# Reading a minibinder interface on Bacteroidales cytidine deaminase

A glutamate projects from a surface helix of cytidine deaminase from Bacteroidales, with a valine a turn away and charged side chains all around. This helix forms most of the site for a helical minibinder of 65 residues. All structures and outcomes here are computed, so each verdict rests on a prediction and not on an experiment.

Target sequence: METKTISTTIQVAQISELSVADRELIEHAMRQTDKSYAPYSRFNVGAAVRLVDGSIIVGCNQENAAFGVTMCAERSALFAAGASHPDIAVTSIAIAARDSNGFTTEPISPCGMCRQAMIETETRYRIPLRILLYGSAHTYIIEGITCLMPLSFESFM

Starting binder: NSQRRYDLIDAYEEAAEFYVKNGDPEQALPYIRKLRQLALEIGSEVILEMLRREFRPYMEIIERQ

Modelled complex:
Amino acid sequence: METKTISTTIQVAQISELSVADRELIEHAMRQTDKSYAPYSRFNVGAAVRLVDGSIIVGCNQENAAFGVTMCAERSALFAAGASHPDIAVTSIAIAARDSNGFTTEPISPCGMCRQAMIETETRYRIPLRILLYGSAHTYIIEGITCLMPLSFESFM
Amino acid sequence: NSQRRYDLIDAYEEAAEFYVKNGDPEQALPYIRKLRQLALEIGSEVILEMLRREFRPYMEIIERQ
Repeated sequence: METKTISTTIQVAQISELSVADRELIEHAMRQTDKSYAPYSRFNVGAAVRLVDGSIIVGCNQENAAFGVTMCAERSALFAAGASHPDIAVTSIAIAARDSNGFTTEPISPCGMCRQAMIETETRYRIPLRILLYGSAHTYIIEGITCLMPLSFESFM
Repeated sequence: NSQRRYDLIDAYEEAAEFYVKNGDPEQALPYIRKLRQLALEIGSEVILEMLRREFRPYMEIIERQ
């Protein structure tokens, strides 16, 4: 039996250290948490994507009693962007979450389905996705989804 | 393109912060005017609100004119 170690690097920042463009996108994601429908988890998530032409498309989680119908914020925004602007690349995504205590102090991690939707977005447009995971104490900056998916289908090839 | 305007906003914000921190409002004010104009050209109410929080006394002066 052998052990294999795979390492990834992410940036950790205070919101004040981010560019105006990144802070703008995070603000859009944060505002979308107010439009979230999350009666089952009480975890309100907002997302915002920026397209290469500067357009911003937003989304939020829409929960369903049938769990398989639930739509996460990231997929809500990514699918809306792909449907409304199919030929314009997505370049960045911001994600923010609120619970009963307010915005989370540390970032939440995208779920596996949302990570796979991000992989497909990078494959479709051939541009690494800039991923901003908001937390009030720390914000994570991730360049390209493979940092979160070291053993993806693309990683095996 | 939009990215060029964002790059200018970052540069002007840095300059404005420098002059505000050093107590030179006469030098800060022209940069904050440029920041507001660029935010209007982009069409971003979010950036305008960020500028109103960050440079409140200056934005109050500019927007009352």

The glutamate is target E24 and the valine is target V20. The binder faces them with helix 1, helix 3 and the loop leading into helix 3. Every mutation is in the binder, and each mutant is built from, and compared with, the best design so far.

## The charged edge of the site

Problem: What does E13→S/S44→D/E49→P/R53→K, spanning helix 1, the loop and helix 3, do to the starting design?

Solution: The mutant ranks far lower and has no reliable pose. In the start, binder E13, E49 and R53 form salt bridges with target R23, R31 and E27, respectively, and S44 hydrogen-bonds to target E24. Lost bridges, an acid beside E24 and a proline within a helix could all contribute.

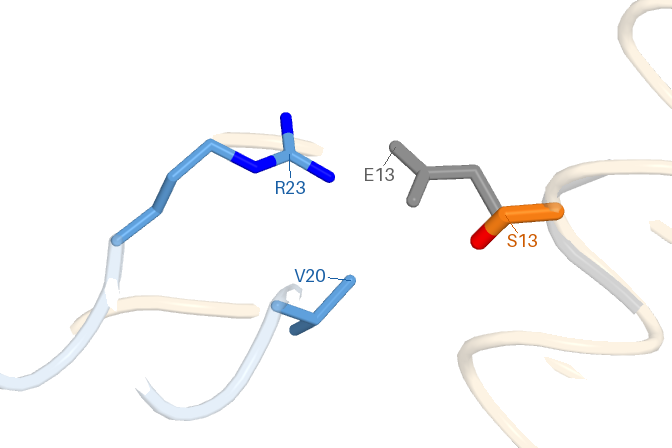
E13→S overlaid on the earlier pose near target V20 and R23, with the old side chain gray, the new one orange and target residues blue. These views use one predicted model apiece and draw its polar contacts as dashes; the text goes by what most predictions agree on, which may be fewer bonds.

Problem: How does I47→F/E49→D/M50→F/E54→Q, all on helix 3, fare?

Solution: Predicted binding is reduced, so the start stays. Binder I47 originally rests against target V20 and E24, M50 lies on target R23 and E27, and E54 pairs with R23. The mutant's placement is uncertain, leaving added bulk and a lost charge as possible causes.

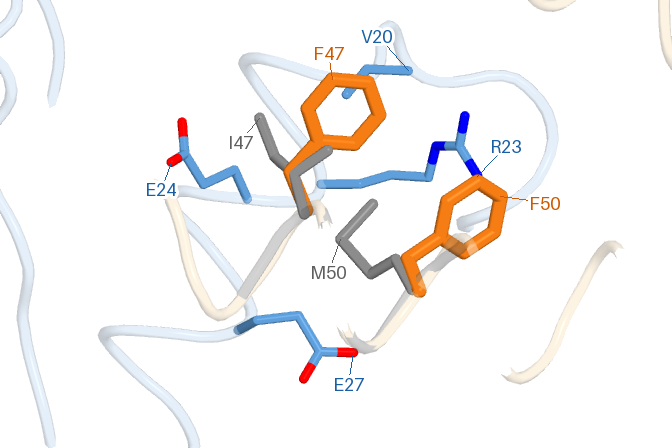
M50→F and I47→F on the earlier pose, with target V20, R23, E24 and E27.

## Helix 1 and helix 3 around target R23

Problem: What follows from E13→D, which shortens an acid on helix 1?

Solution: It ranks far higher and becomes the best design so far. Binder D13 keeps the salt bridge to target R23 and adds packing against target V20. The shorter side chain may let the helices sit more snugly.

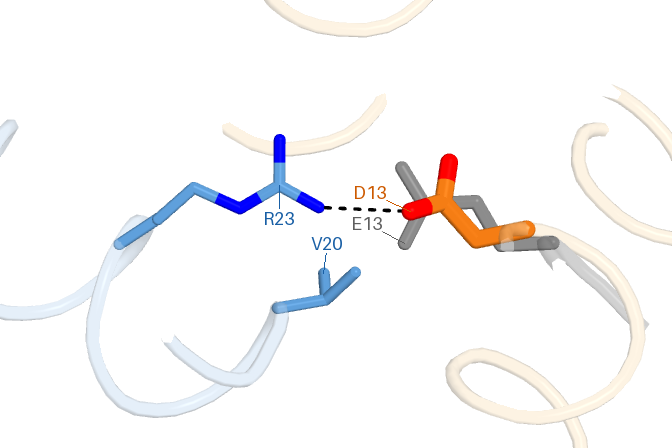
E13→D beside target V20 and R23.

Problem: Does D13→H, exchanging that acid for a ring, change the ranking?

Solution: Predicted binding is about the same, and D13 stays. Histidine still touches target V20 and replaces the salt bridge to target R23 with a hydrogen bond, which suggests that a negative charge is optional here.

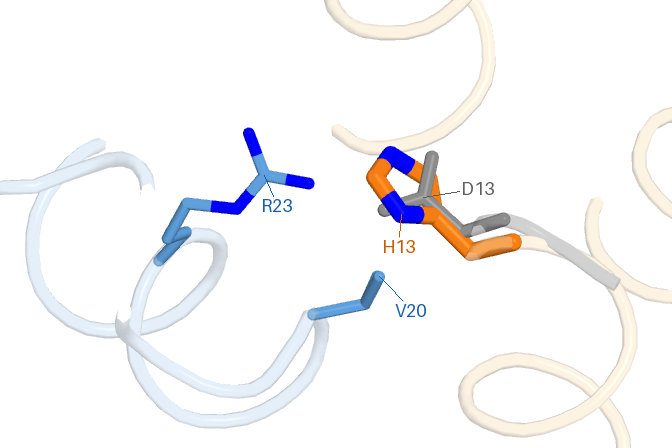
D13→H beside target V20 and R23.

Problem: Where does D13→Y/I42→V/E49→D/M50→F, which alters all three helices, rank?

Solution: It ranks higher, and all four mutations are carried forward. Binder Y13 lies against target V20 without the R23 bridge, D49 keeps the bridge to target R31, and position 42 makes no lasting contact before or after. F50 covers target R23, E24 and E27, where M50 in the preceding design reaches R23 and E24. Binder R53 loses its bridge to target E27 and trades a like-charge neighbor, target R31, for R23. Broader aromatic packing may outweigh the lost bridges, but no single mutation can take the credit.

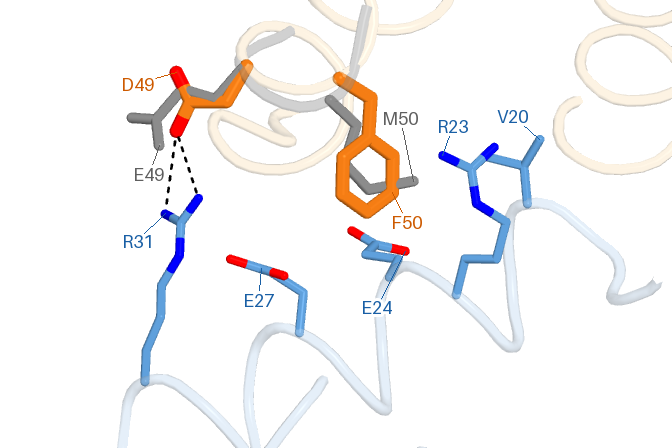
M50→F and E49→D with target V20, R23, E24, E27 and R31.

Problem: What is the effect of S44→K/I47→R/D49→E/E54→Y in the loop and helix 3?

Solution: The calculation strongly disfavors it and settles on no dependable pose. Long, positive side chains replace the serine bonded to target E24 and the isoleucine against target V20, while Y54 cannot form a salt bridge with target R23. Opposite charge near E24 apparently does not make up for these changes.

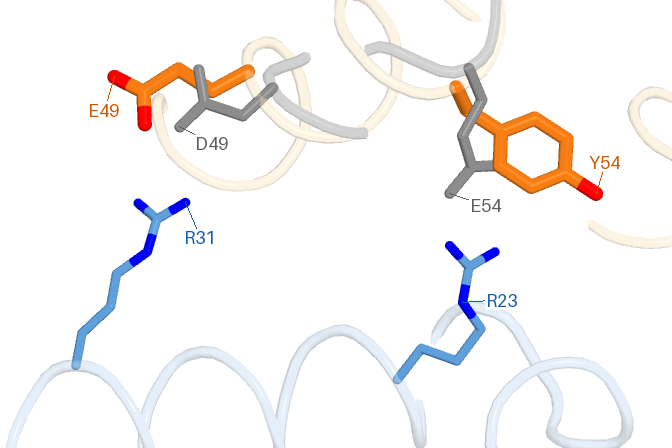
E54→Y and D49→E on the earlier pose, with target R23 and R31.

Problem: Does Y13→F, removing just a hydroxyl from helix 1, matter?

Solution: This mutant is a poorer predicted binder, so Y13 stays. Both rings rest on target V20, and the contacts do not explain the difference.

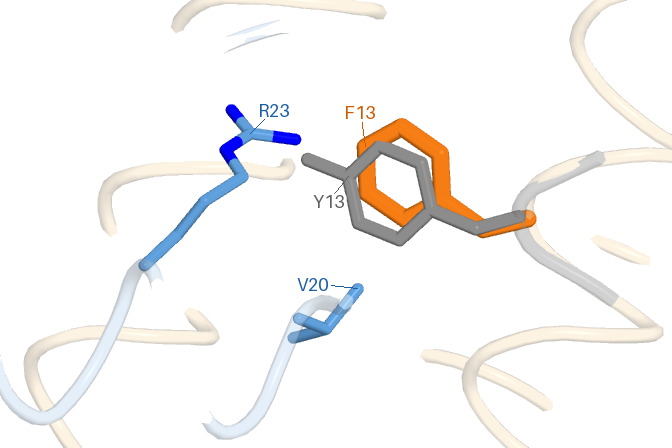
Y13→F beside target V20 and R23.

## The face from target S19 to H28

Problem: How does D10→R/S44→D/V46→D/E54→R, redistributing charge across the interface, compare?

Solution: It ranks far lower, with no trustworthy placement. In the best design so far, D10 hydrogen-bonds to the backbone of target V20, and V46 nestles among target E24, E27 and H28. The new aspartates would face target acids and R54 would face target R23, so repulsion is a plausible cause.

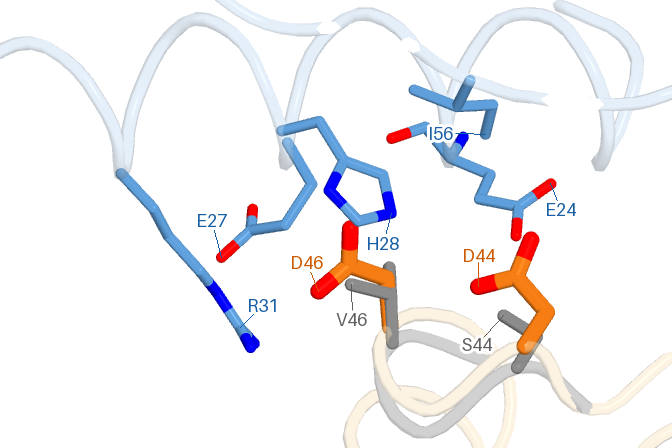
V46→D and S44→D on the earlier pose, with target E24, E27, H28, R31 and I56.

Problem: What happens with Y13→R alone on helix 1?

Solution: It is predicted to weaken binding greatly, and the pose becomes uncertain. Arginine removes the ring that lies on target V20 and would put a positive charge near target R23, which probably repels it.

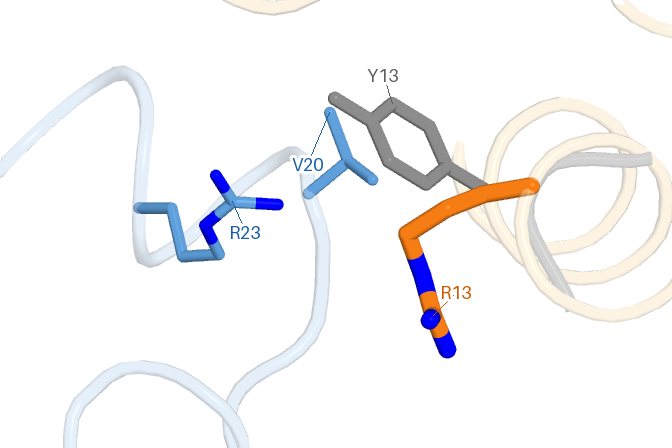
Y13→R on the earlier pose, with target V20 and R23.

Problem: What comes of D10→M/Y13→D/F50→Y/E54→G, on helices 1 and 3?

Solution: Predicted binding is sharply reduced, and no clear pose emerges. Methionine cannot reproduce the hydrogen bond from binder D10 to the target backbone, glycine drops the bridge to target R23, and Y50 adds a hydroxyl to a packed ring. Since D13 serves well in an earlier design, suspicion falls mainly on the other mutations.

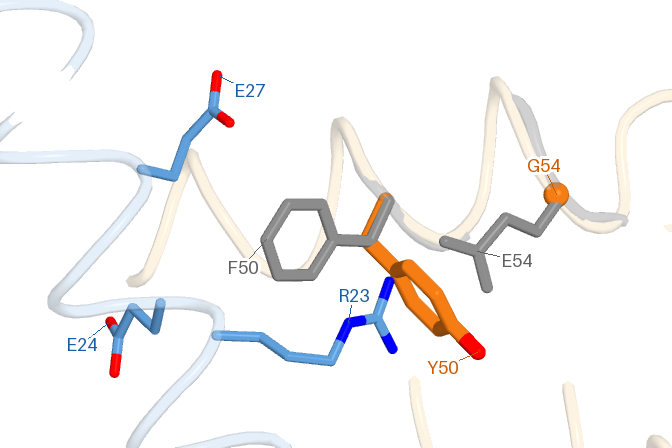
F50→Y and E54→G on the earlier pose, with target R23, E24 and E27.

Problem: How does S2→Y/I9→F/I47→Q/D49→Y, reaching from the start of helix 1 to helix 3, rank?

Solution: It ranks far lower and cannot be placed reliably. Beforehand, binder S2 only grazes target V52, D53 and G54, while I9 and I47 both touch target V20 and D49 pairs with target R31. Disturbed packing around V20 or the missing bridge could be responsible.

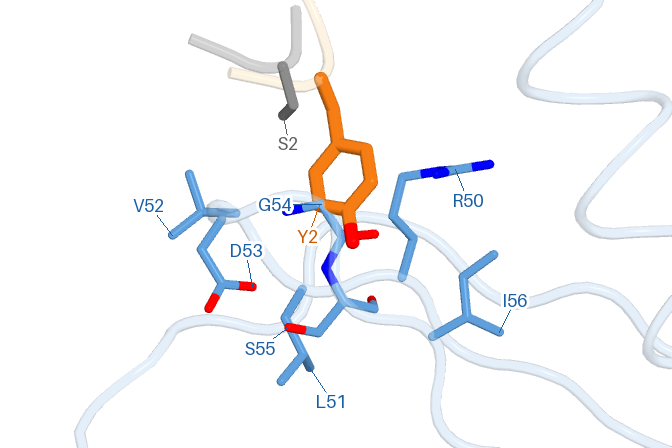
S2→Y on the earlier pose, with target R50 through I56.

Problem: What does I47→F on helix 3 do by itself?

Solution: It gives a far poorer predicted binder with an unresolved pose. Isoleucine fits against target V20 and E24. Phenylalanine is also hydrophobic, so its larger, flatter shape is the likely difficulty.

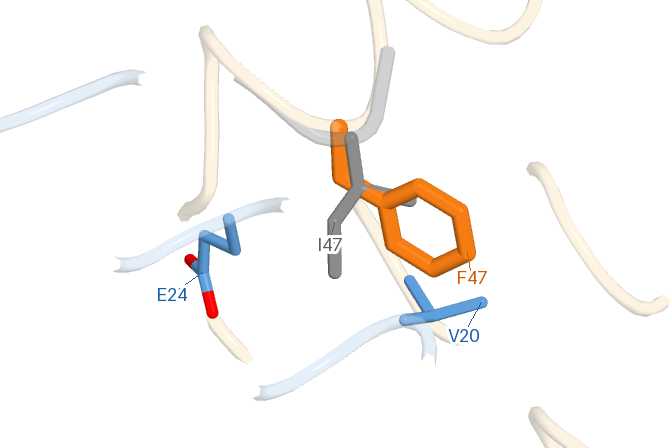
I47→F on the earlier pose, with target V20 and E24.

Problem: How does the calculation treat Y13→M/V46→F/D49→S/E54→R, on helices 1 and 3?

Solution: The mutant is heavily disfavored, and its contacts are too uncertain to read. It gives up the acids that pair with target R31 and R23, removes the ring on target V20 and enlarges the side chain beside target H28. These effects cannot be separated.

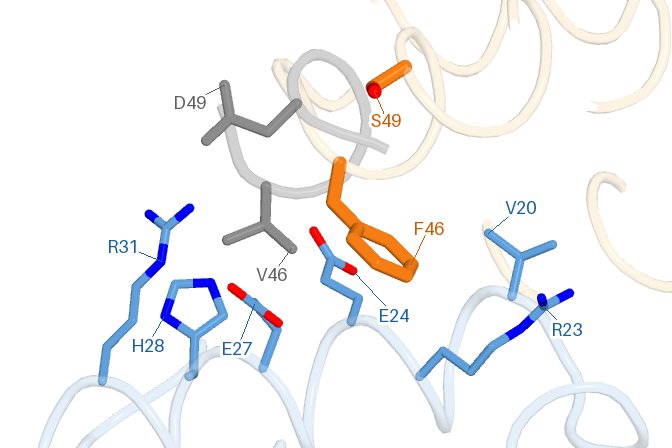
V46→F and D49→S with target V20, R23, E24, E27, H28 and R31.

## The surroundings of target E24

Problem: What does S44→A, removing a hydroxyl from the loop, do?

Solution: Predicted binding is greatly reduced, with no convincing pose. Serine can donate a hydrogen bond to the carboxylate of target E24, and alanine cannot. Because so little else changes, that bond appears to be an anchor, although serine may also help shape the loop.

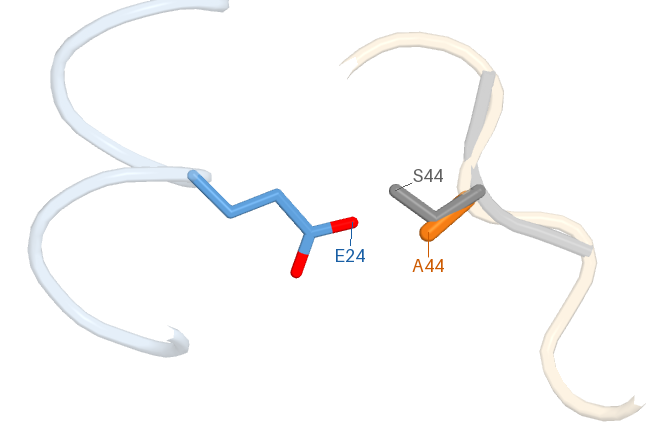
S44→A on the earlier pose, with target E24.

Problem: Where does Y13→F/S44→D/V46→D/D49→E, in helix 1, the loop and helix 3, land?

Solution: It ranks far lower and lacks a well-defined pose. Binder S44 and V46 both contact target E24, so aspartates there would crowd negative charges together. Y13→F, already disfavored alone, may add to the cost.

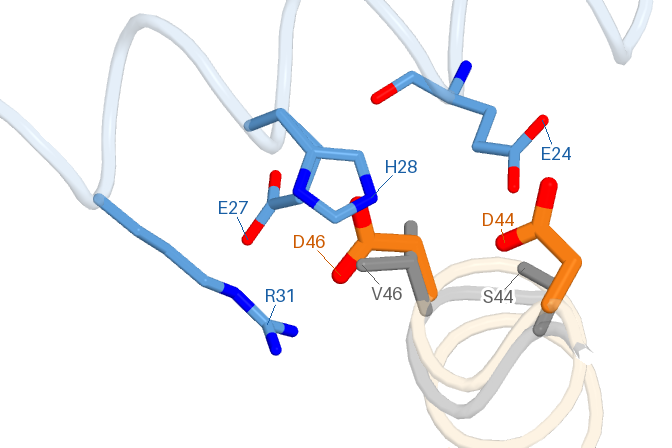
V46→D and S44→D on the earlier pose, with target E24, E27, H28 and R31.

Problem: What is expected from Y6→F/D10→N/S44→R/E54→P, in those same segments?

Solution: The set is predicted to weaken binding severely, leaving the placement in doubt. It removes the binder hydroxyls at 6 and 44 that bond to target E24 and neutralizes the acid by the target V20 backbone. Proline also forfeits the bridge to target R23 and may distort helix 3.

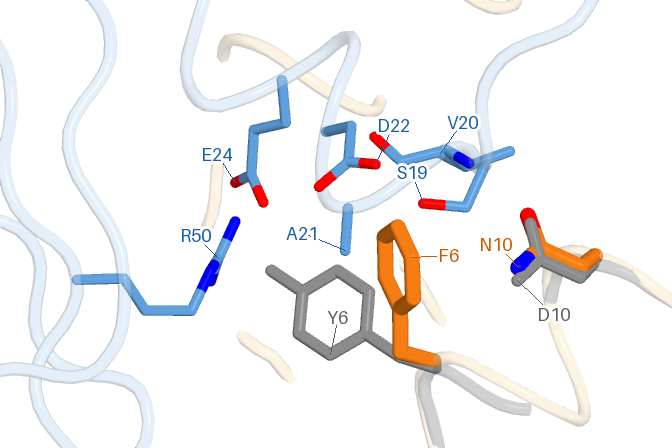
Y6→F and D10→N on the earlier pose, with target S19, V20, A21, D22, E24 and R50.

Problem: How does Y13→M/V42→I/V46→F/F50→M, spread over the three helices, perform?

Solution: It ranks far lower and is not kept. Binder M13 only brushes target V20, and I42 makes no steady contact. F46 touches target R23, E24 and E27 but loses H28, while M50 leaves the patch covered by F50 for target V20. Binder I47 also loses target E24, and D49 its bridge to target R31, suggesting that the redistributed bulk shifts helix 3.

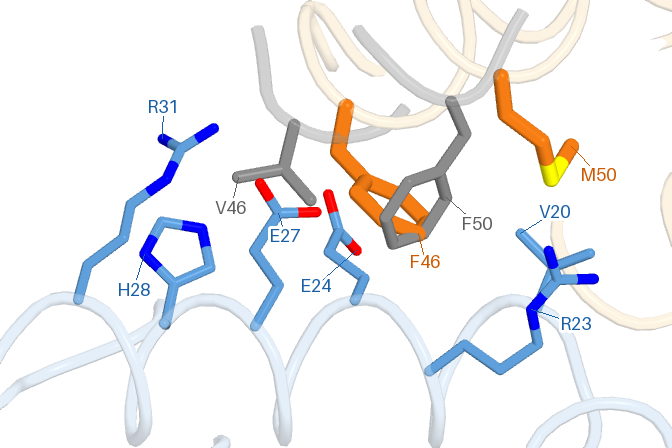
V46→F and F50→M with target V20, R23, E24, E27, H28 and R31.

## The whole interface

The best design overall is E13→Y/I42→V/E49→D/M50→F relative to the start. It ranks far higher than the start, and its interface is predicted with confidence.

Final binder: NSQRRYDLIDAYYEAAEFYVKNGDPEQALPYIRKLRQLALEVGSEVILDFLRREFRPYMEIIERQ

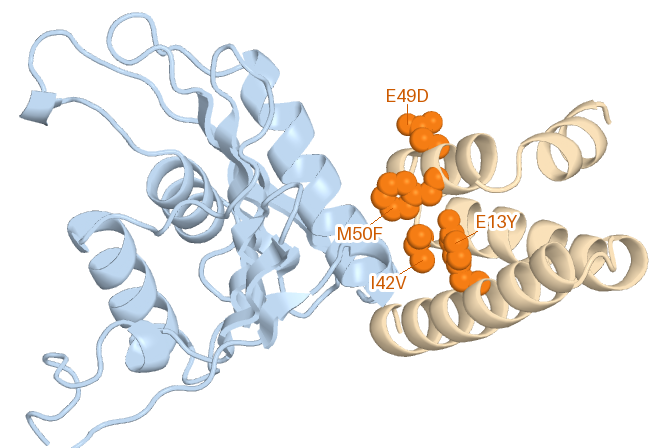
The whole final complex, with the target pale blue, the binder pale orange and side chains that differ from the start as orange spheres.

The predictions favor a binder that offers hydroxyls to target E24 from S44 and Y6, with the direct evidence coming from S44. Around target V20, they favor isoleucine at binder 47 and tyrosine at 13, supported by I9 and by the hydrogen bond from D10 to the target backbone. Aspartate and histidine also serve at 13 in an earlier background.

On helix 3, the favored design combines a small hydrophobic residue at 46, an aromatic ring at 50, and acids at 49 and 54 facing target R31 and R23, though these positions are only varied in combination. The predictions argue against removing the hydroxyl at binder 44 or 13, and against phenylalanine at 47 or arginine at 13. Less directly, they disfavor acids at 44 and 46, extra bulk at 46 and proline within helix 3.